The target is a carrier domain-containing protein from the PVC group, or possibly one domain of it.

Target sequence: MTQQEIIEKLRTMMRKSSQAQVNWDSVNADSAIASLGFDSLSILDLVYDIQQEFGFEFEAEELVGVKTVGQLATFLEKKQK

Starting minibinder: SSAEERERARIRRSARKFRFALRLYLYFKRKEARGEADDEDREIIAKFYRFFRRNRSGMIRLKRALRRGISGANRRAYRAAIDMLDRILEIIR

The two are predicted to dock like this:
């Protein structure tokens, strides 16, 4: 999958799990994950769903410093290979 | 059976969530111990600590479910999960 395809998939997954009032159509690579209703704790359910959807596992520490949707998508793109 | 598979999936999902939370908690605690934590890092530590305390009884129930479900195929993974939960329970003792 390309980074953009991953971003689309992440948007769908985040929309389903977020309680925040977000204009999901405007979400892009530069969007801060925190602005989409995810903090350090609420992201854990999303992380589990990501691992199931993409079919691979990673450690929680690998996501330290990932702040934007684009950064998360780049991380996932690299893990696919 | 399908019901047993769903129960195992719920157990794995819950254990995975606590494991991730513990790993992040310890990462930031180590950062704090080195004198490198900022206010955001300290808030993250506090948020995970509160999460652990809110889920004390849930973790005890999860340990019981893991003990009941141990088999040759999952023994290492389930024992690791039990040890992880015990570590969290000791943190919030």
């Amino acid at each position: 999958m390309t980074q953009q395809e991953i971003i689309e998939k992440l948007r769908t997954m985040m929309r389903k799990s977020s309680q925040a009032q977000v204009n999901w159509d405007s979400v892009n690579a530069d969007s801060a994950i925190a602005s989409l209703g995810f903090d350090s704790l609420s992201i854990l359910d999303l992380v589990y769903d990501i691992q199931q959807e993409f079919g691979f596992e990673f450690e929680a520490e690998e996501l330290v410093g990932v702040k934007t949707v684009g950064q998360l998508a780049t991380f996932l793109e690299k893990k696919q290979k | 059976s399908s019901a047993e598979e769903r129960e195992r999936a719920r157990i794995r999902r819950s254990a995975r969530k606590f494991r991730f939370a513990l790993r992040l908690y310890l990462y930031f605690k180590r950062k704090e111990a080195r004198g490198e934590a900022d206010d955001e890092d300290r808030e993250i530590i506090a948020k995970f600590y509160r999460f652990f305390r809110r889920n004390r009884s849930g973790m005890i129930r999860l340990k019981r479910a893991l003990r009941r479900g141990i088999s040759g195929a999952n023994r290492r993974a389930y024992r690791a999960a039990i040890d992880m939960l015990d570590r969290i329970l000791e943190i919030i003792r």

All structures and binding effects here are computational predictions, not experimental measurements.

## Variant 1: F20L/R23K

Problem: Is the F20L/R23K binder predicted to become less sticky toward the target?

Solution: Yes, less sticky, so the starting sequence remains the parent. In the binder's first helix, Leu20 keeps Phe20's contacts with target Val47 and Ala60 but misses Gln51. Lys23 retains Arg23's salt bridge to target Glu59 but loses Glu61. Either shorter side chain could be responsible.

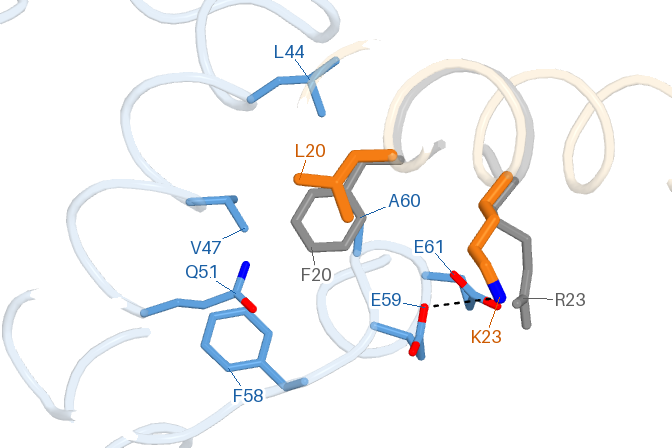
F20L/R23K near target Val47, Gln51, Glu59, Ala60 and Glu61, with old side chains gray, new ones orange and target residues blue. Only one of the repeated predictions is pictured each time, with dashes for its possible hydrogen bonds; the description keeps to bonds found in a majority of the models.

## Variant 2: R12Q

Problem: What happens to predicted binding when the binder carries R12Q?

Solution: It probably stays level, and the parent is kept. Neither arginine nor glutamine at this first-helix position holds a steady target contact, so the charge appears dispensable.

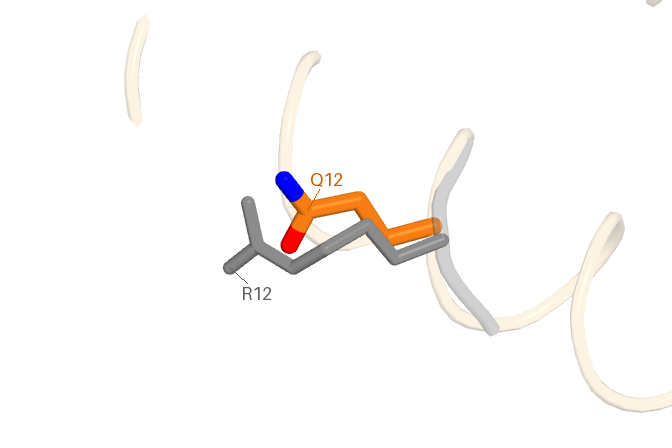
R12Q, with no target residue close enough to draw.

## Variant 3: R19H

Problem: Good or bad for predicted binding: R19H?

Solution: Neither, so the parent stands. The shorter, mostly neutral histidine gives up Arg19's salt bridge to target Glu59, and binder Ile44 loses touch with target Ser40. Apparently neither contact contributes much.

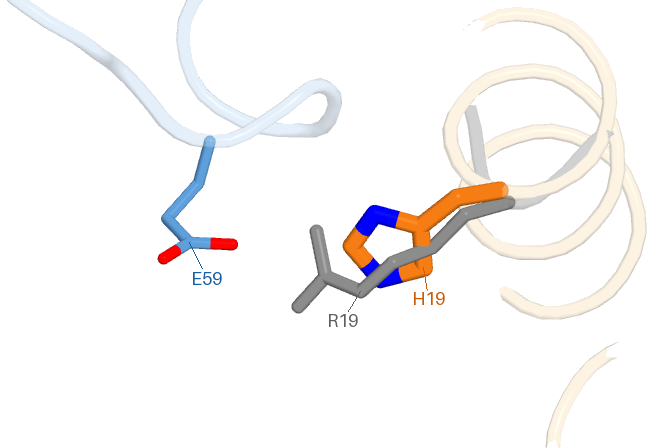
R19H beside target Glu59.

## Variant 4: R16F

Problem: Is the R16F variant expected to lose affinity for the target?

Solution: No, it gains predicted affinity and becomes the parent sequence. In the first helix, Arg16 lies against target Tyr48, hydrogen-bonds to Gln51 and forms a salt bridge with Glu57. Phe16 trades the polar bonds for packing against Val47, Tyr48 and Gln51, while binder Ile44 slips off target Ser40. Covering this partly hydrophobic patch with a ring seems worth more than pairing charges.

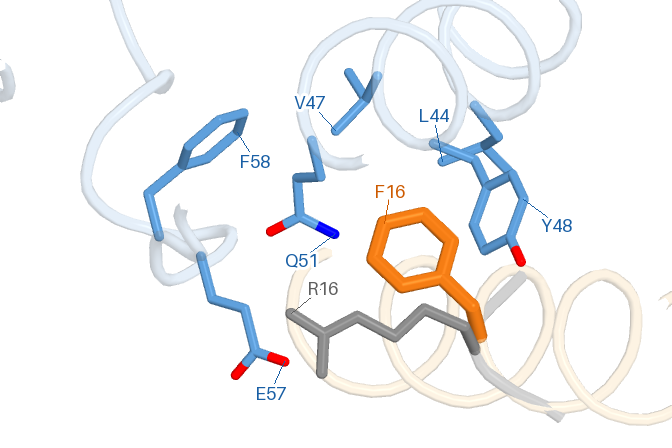
R16F among target Val47, Tyr48, Gln51 and Glu57.

## Variant 5: Y27S

Problem: Predict the consequence of Y27S for target engagement.

Solution: Probably much weaker engagement, and the substitution is dropped. Tyr27, farther along the first helix, rests on target Val64, whereas serine only grazes Val64 and Glu61. A small polar side chain likely leaves the valine uncovered.

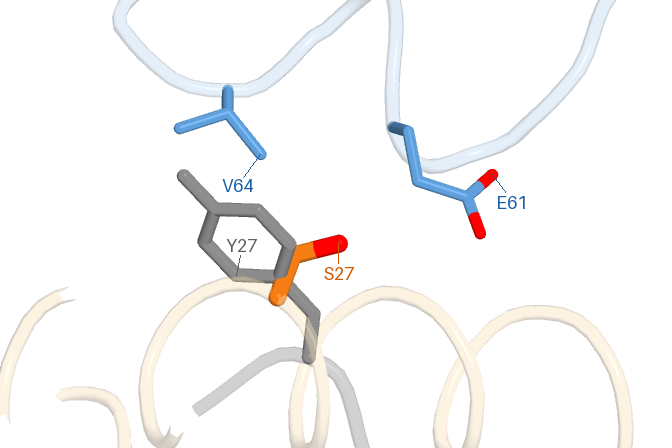
Y27S near target Glu61 and Val64.

## Variant 6: R23Q/F28Y

Problem: What is the predicted binding consequence of R23Q/F28Y?

Solution: Improvement. Both substitutions enter the parent sequence. Arg23's salt bridges to target Glu59 and Glu61 give way to Gln23, which hydrogen-bonds to Glu59 and the Ala60 backbone and nestles against Ala60. Binder Arg30 now pairs with Glu61. Binder position 28 only brushes target Val64 with either ring. The contacts change mainly around position 23, but neither substitution is tested alone.

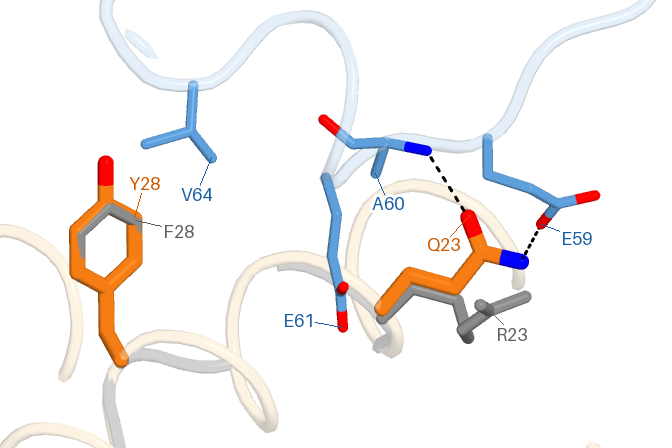
R23Q/F28Y with target Glu59, Ala60, Glu61 and Val64.

## Variant 7: K29R

Problem: With K29R, does the modelled binder become less sticky toward the target?

Solution: No, it is about equally sticky, and the parent is unchanged. The swap preserves positive charge at a first-helix position where neither residue steadily touches the target.

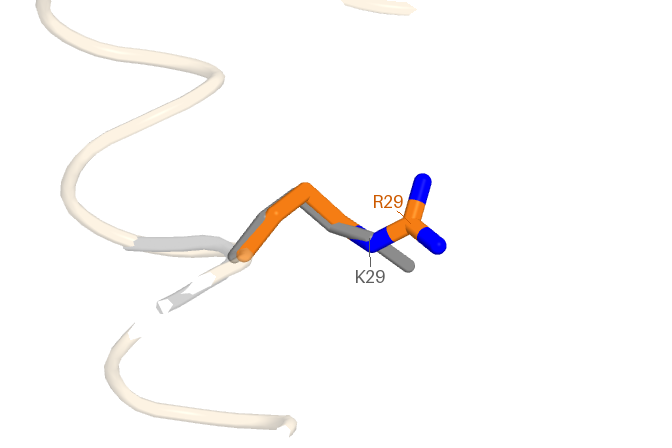
K29R, with no target residue near enough to show.

## Variant 8: R54M/R93P

Problem: What happens to computed binding when the binder carries R54M/R93P?

Solution: It probably stays level, so neither substitution is kept. Arg54, in the second helix, only skims target Leu41, and Met54 makes no lasting contact. The binder's terminal residue 93 has no steady partner before or after. A salt bridge from binder Glu40 to target Lys67 disappears at no evident cost.

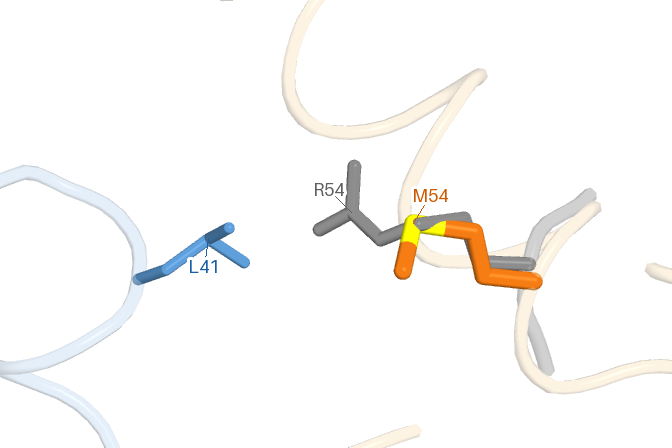
R54M near target Leu41.

## Variant 9: K17Y

Problem: Good or bad for predicted binding: K17Y?

Solution: Very bad, and the parent stays. Lys17, in the first helix, forms a salt bridge with target Asp45, while Tyr17 leans on target Leu44 instead. The bridge from binder Glu40 to target Lys67 also goes, but variant 8 tolerates that. The likelier causes are the lost charge partner for Asp45 or a poorly fitting ring.

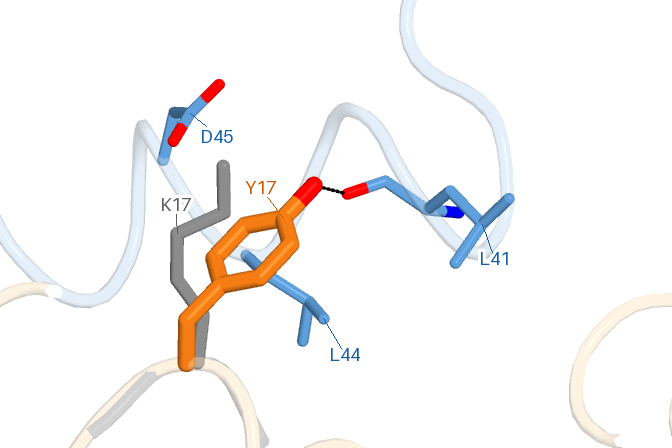
K17Y beside target Leu41, Leu44 and Asp45.

## Variant 10: A21I

Problem: Is the A21I variant expected to lose affinity for the target?

Solution: Yes, predicted affinity is lost, and alanine is retained. Binder Ala21 scarcely reaches target Leu44, whereas Ile21 presses against both Leu41 and Leu44. Added hydrophobic contact does not explain a decline; perhaps the branched side chain crowds the first helix against the target.

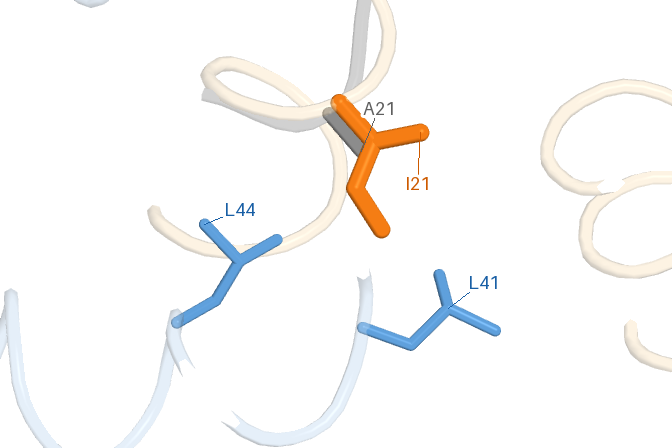
A21I facing target Leu41 and Leu44.

## Variant 11: F16M/F51P

Problem: Predict the consequence of F16M/F51P for target engagement.

Solution: Probably much weaker engagement, so the parent is kept. Of Phe16's target partners, Met16 keeps Tyr48 but loses Val47 and Gln51. In the second helix, Phe51 covers target Leu41, which Pro51 hardly reaches.

Binder Lys47 and Phe48 also leave Leu41, and Lys47 exchanges its salt bridge to target Asp39 for simple contact and a backbone hydrogen bond with Ser40. Binder Ala21 gains target Leu44. Proline may distort the helix, though both substitutions could contribute.

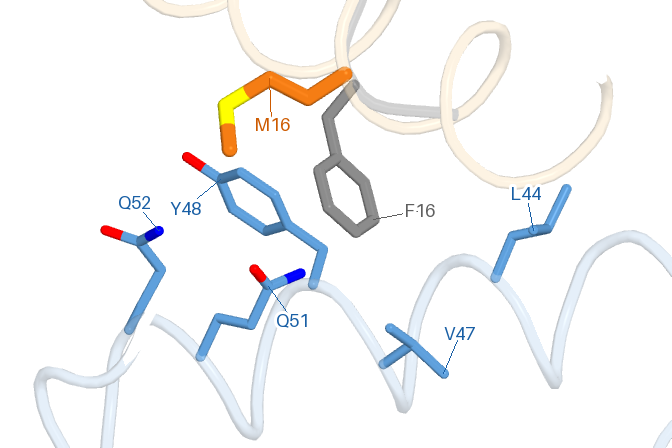
F16M near target Val47, Tyr48 and Gln51.

## Variant 12: R13Y/Y27F

Problem: What is the predicted binding consequence of R13Y/Y27F?

Solution: Decline. The parent stands. Arg13, early in the first helix, forms salt bridges with target Asp45 and Asp49. Tyr13 preserves its contact with target Tyr48 but offers the acids only a hydrogen bond to Asp45, and binder Lys17 loses its packing against that residue. Phe27 touches target Glu61 and Val64 just as Tyr27 does. The lost charge is the likelier cause, although it is not isolated.

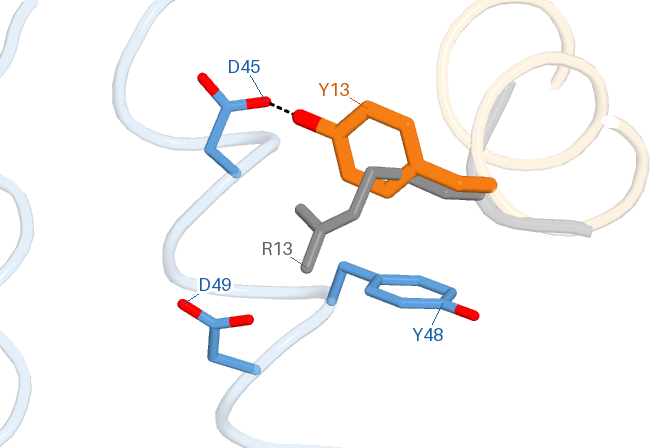
R13Y with target Asp45, Tyr48 and Asp49.

## Variant 13: F16M/Q23Y

Problem: Is the F16M/Q23Y binder predicted to become less sticky toward the target?

Solution: Yes, less sticky, and both substitutions are discarded. Met16 again holds target Tyr48 without Val47 or Gln51. Tyr23 forfeits Gln23's hydrogen bonds to target Glu59 and Ala60 and only grazes Ala60 and Glu61. Binder Arg13 also loses its bridge to target Asp45. Both Met16 variants fare worse, which fits a preference for phenylalanine without proving it.

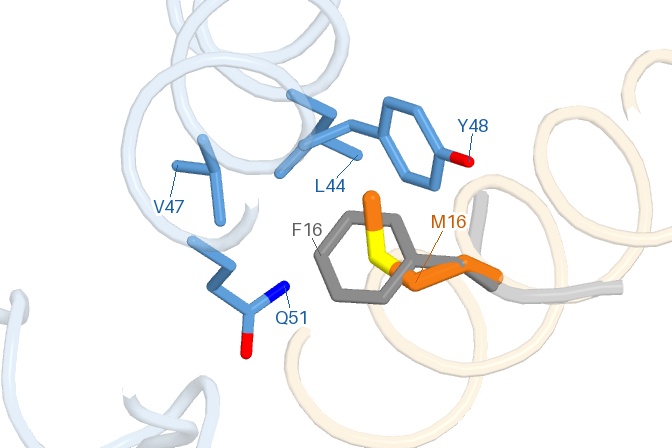
F16M beside target Leu44, Val47, Tyr48 and Gln51.

## Variant 14: F20M/F48Y

Problem: What happens to predicted binding when the binder carries F20M/F48Y?

Solution: It probably improves, and this variant becomes the parent sequence. Phe20 by now touches target Leu44, Val47, Phe58, Glu59, Ala60 and Leu63; Met20 keeps just the hydrophobic Leu44, Ala60 and Leu63. In the second helix, Tyr48 preserves Phe48's packing against target Ser40 and Leu41 and adds a hydrogen bond to the Ser40 backbone.

Binder Lys17 gains target Leu41, while binder Gln23 loses its hydrogen bonds. Methionine's flexibility, the new hydroxyl or both may account for the gain.

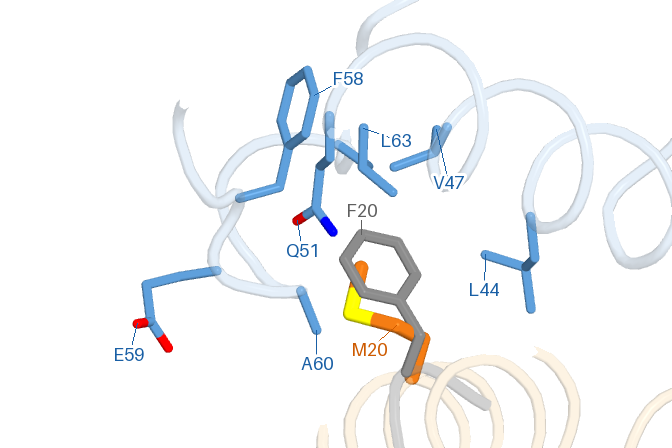
F20M among target Leu44, Val47, Phe58, Ala60 and Leu63.

## Variant 15: M20Y/F51V

Problem: Good or bad for predicted binding: M20Y/F51V?

Solution: Very bad, so the parent is retained. Tyr20 loses Met20's contact with target Leu63 but reaches Val47, Phe58 and Glu59, hydrogen-bonding to Gln51 and the backbone from Phe58 to Ala60. Binder Gln23 recovers its hydrogen bonds.

Val51 still touches target Leu41, as Phe51 does, but binder Lys17 and Lys47 leave it, and Lys47 loses its bridge to target Asp39. The new bonds may not repay the cost of burying a hydroxyl or loosening the hold on Leu41.

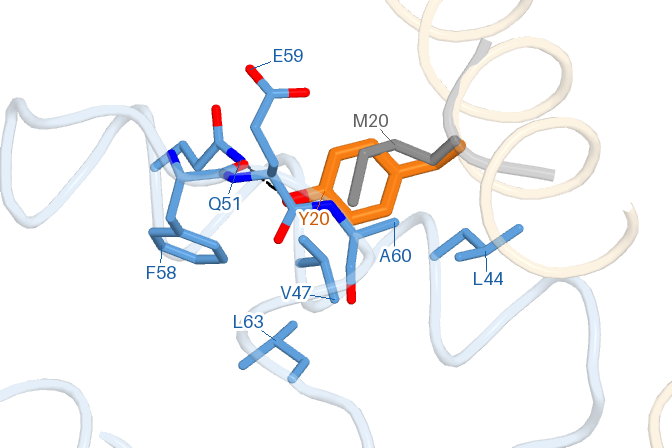
M20Y with target Gln51, Phe58, Glu59, Ala60 and Leu63.

## Variant 16: K47H

Problem: Is the K47H variant expected to lose affinity for the target?

Solution: No, predicted affinity is roughly preserved, and the parent stays. In the second helix, His47 lies against target Asp39 and Leu41 like Lys47, but replaces the Asp39 salt bridge with a hydrogen bond to Ser40. Binder Arg13 also loses its bridge to target Asp45. Neither bridge seems essential here.

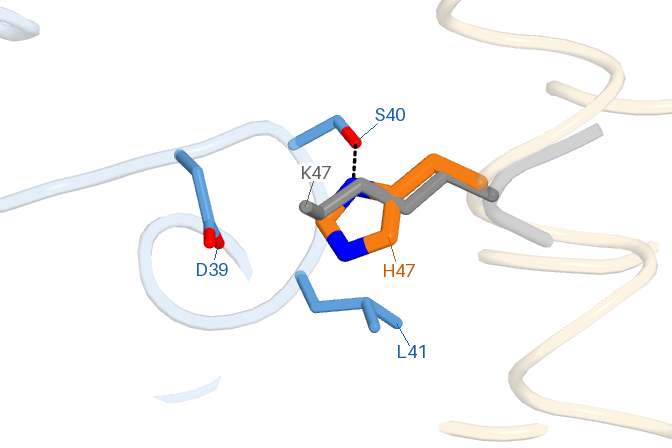
K47H near target Asp39, Ser40 and Leu41.

## What the predictions favor

The best design is variant 14, carrying R16F/F20M/R23Q/F28Y/F48Y. It is predicted to bind far better than the start, with a confidently modelled interface.

Final sequence: SSAEERERARIRRSAFKFRMALQLYLYYKRKEARGEADDEDREIIAKYYRFFRRNRSGMIRLKRALRRGISGANRRAYRAAIDMLDRILEIIR

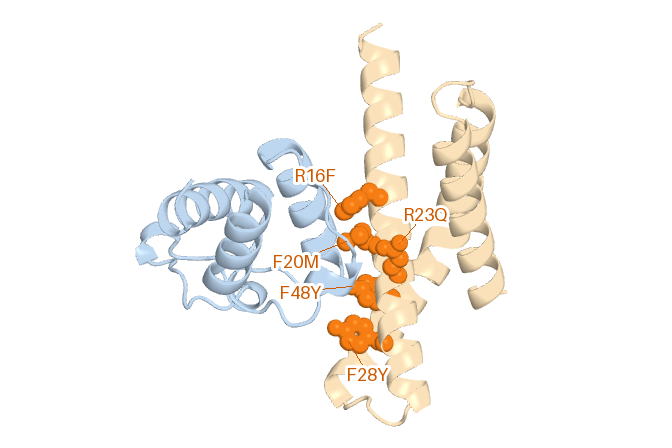
The final complex, with the target pale blue, the binder pale orange and side chains that differ from the start as orange spheres.

Along the binder's first helix, the predictions favor hydrophobic cover with positive charge beside it. Phe16 covers target Val47 and Tyr48, Met20 meets Leu44, Ala60 and Leu63, Leu24 adjoins Ala60, and Tyr27 shields Val64. Binder Arg13 and Lys17 answer the target's acidic Asp45 and Asp49, while neutral Gln23 suffices beside Ala60.

On the second helix, they favor aromatic residues around target Leu41: Phe51, and Tyr48, which also bonds to the Ser40 backbone. Binder position 47 accepts lysine or histidine, and positions 12, 19, 29, 54 and 93 tolerate the changes tried.

The predictions argue against serine at binder position 27, tyrosine at 17 and isoleucine at 21. Less certainly, since these come in pairs, they disfavor tyrosine at 13, 20 or 23, methionine at 16, leucine at 20 with lysine at 23, and proline or valine at 51. Fit appears to matter more than simply adding contacts.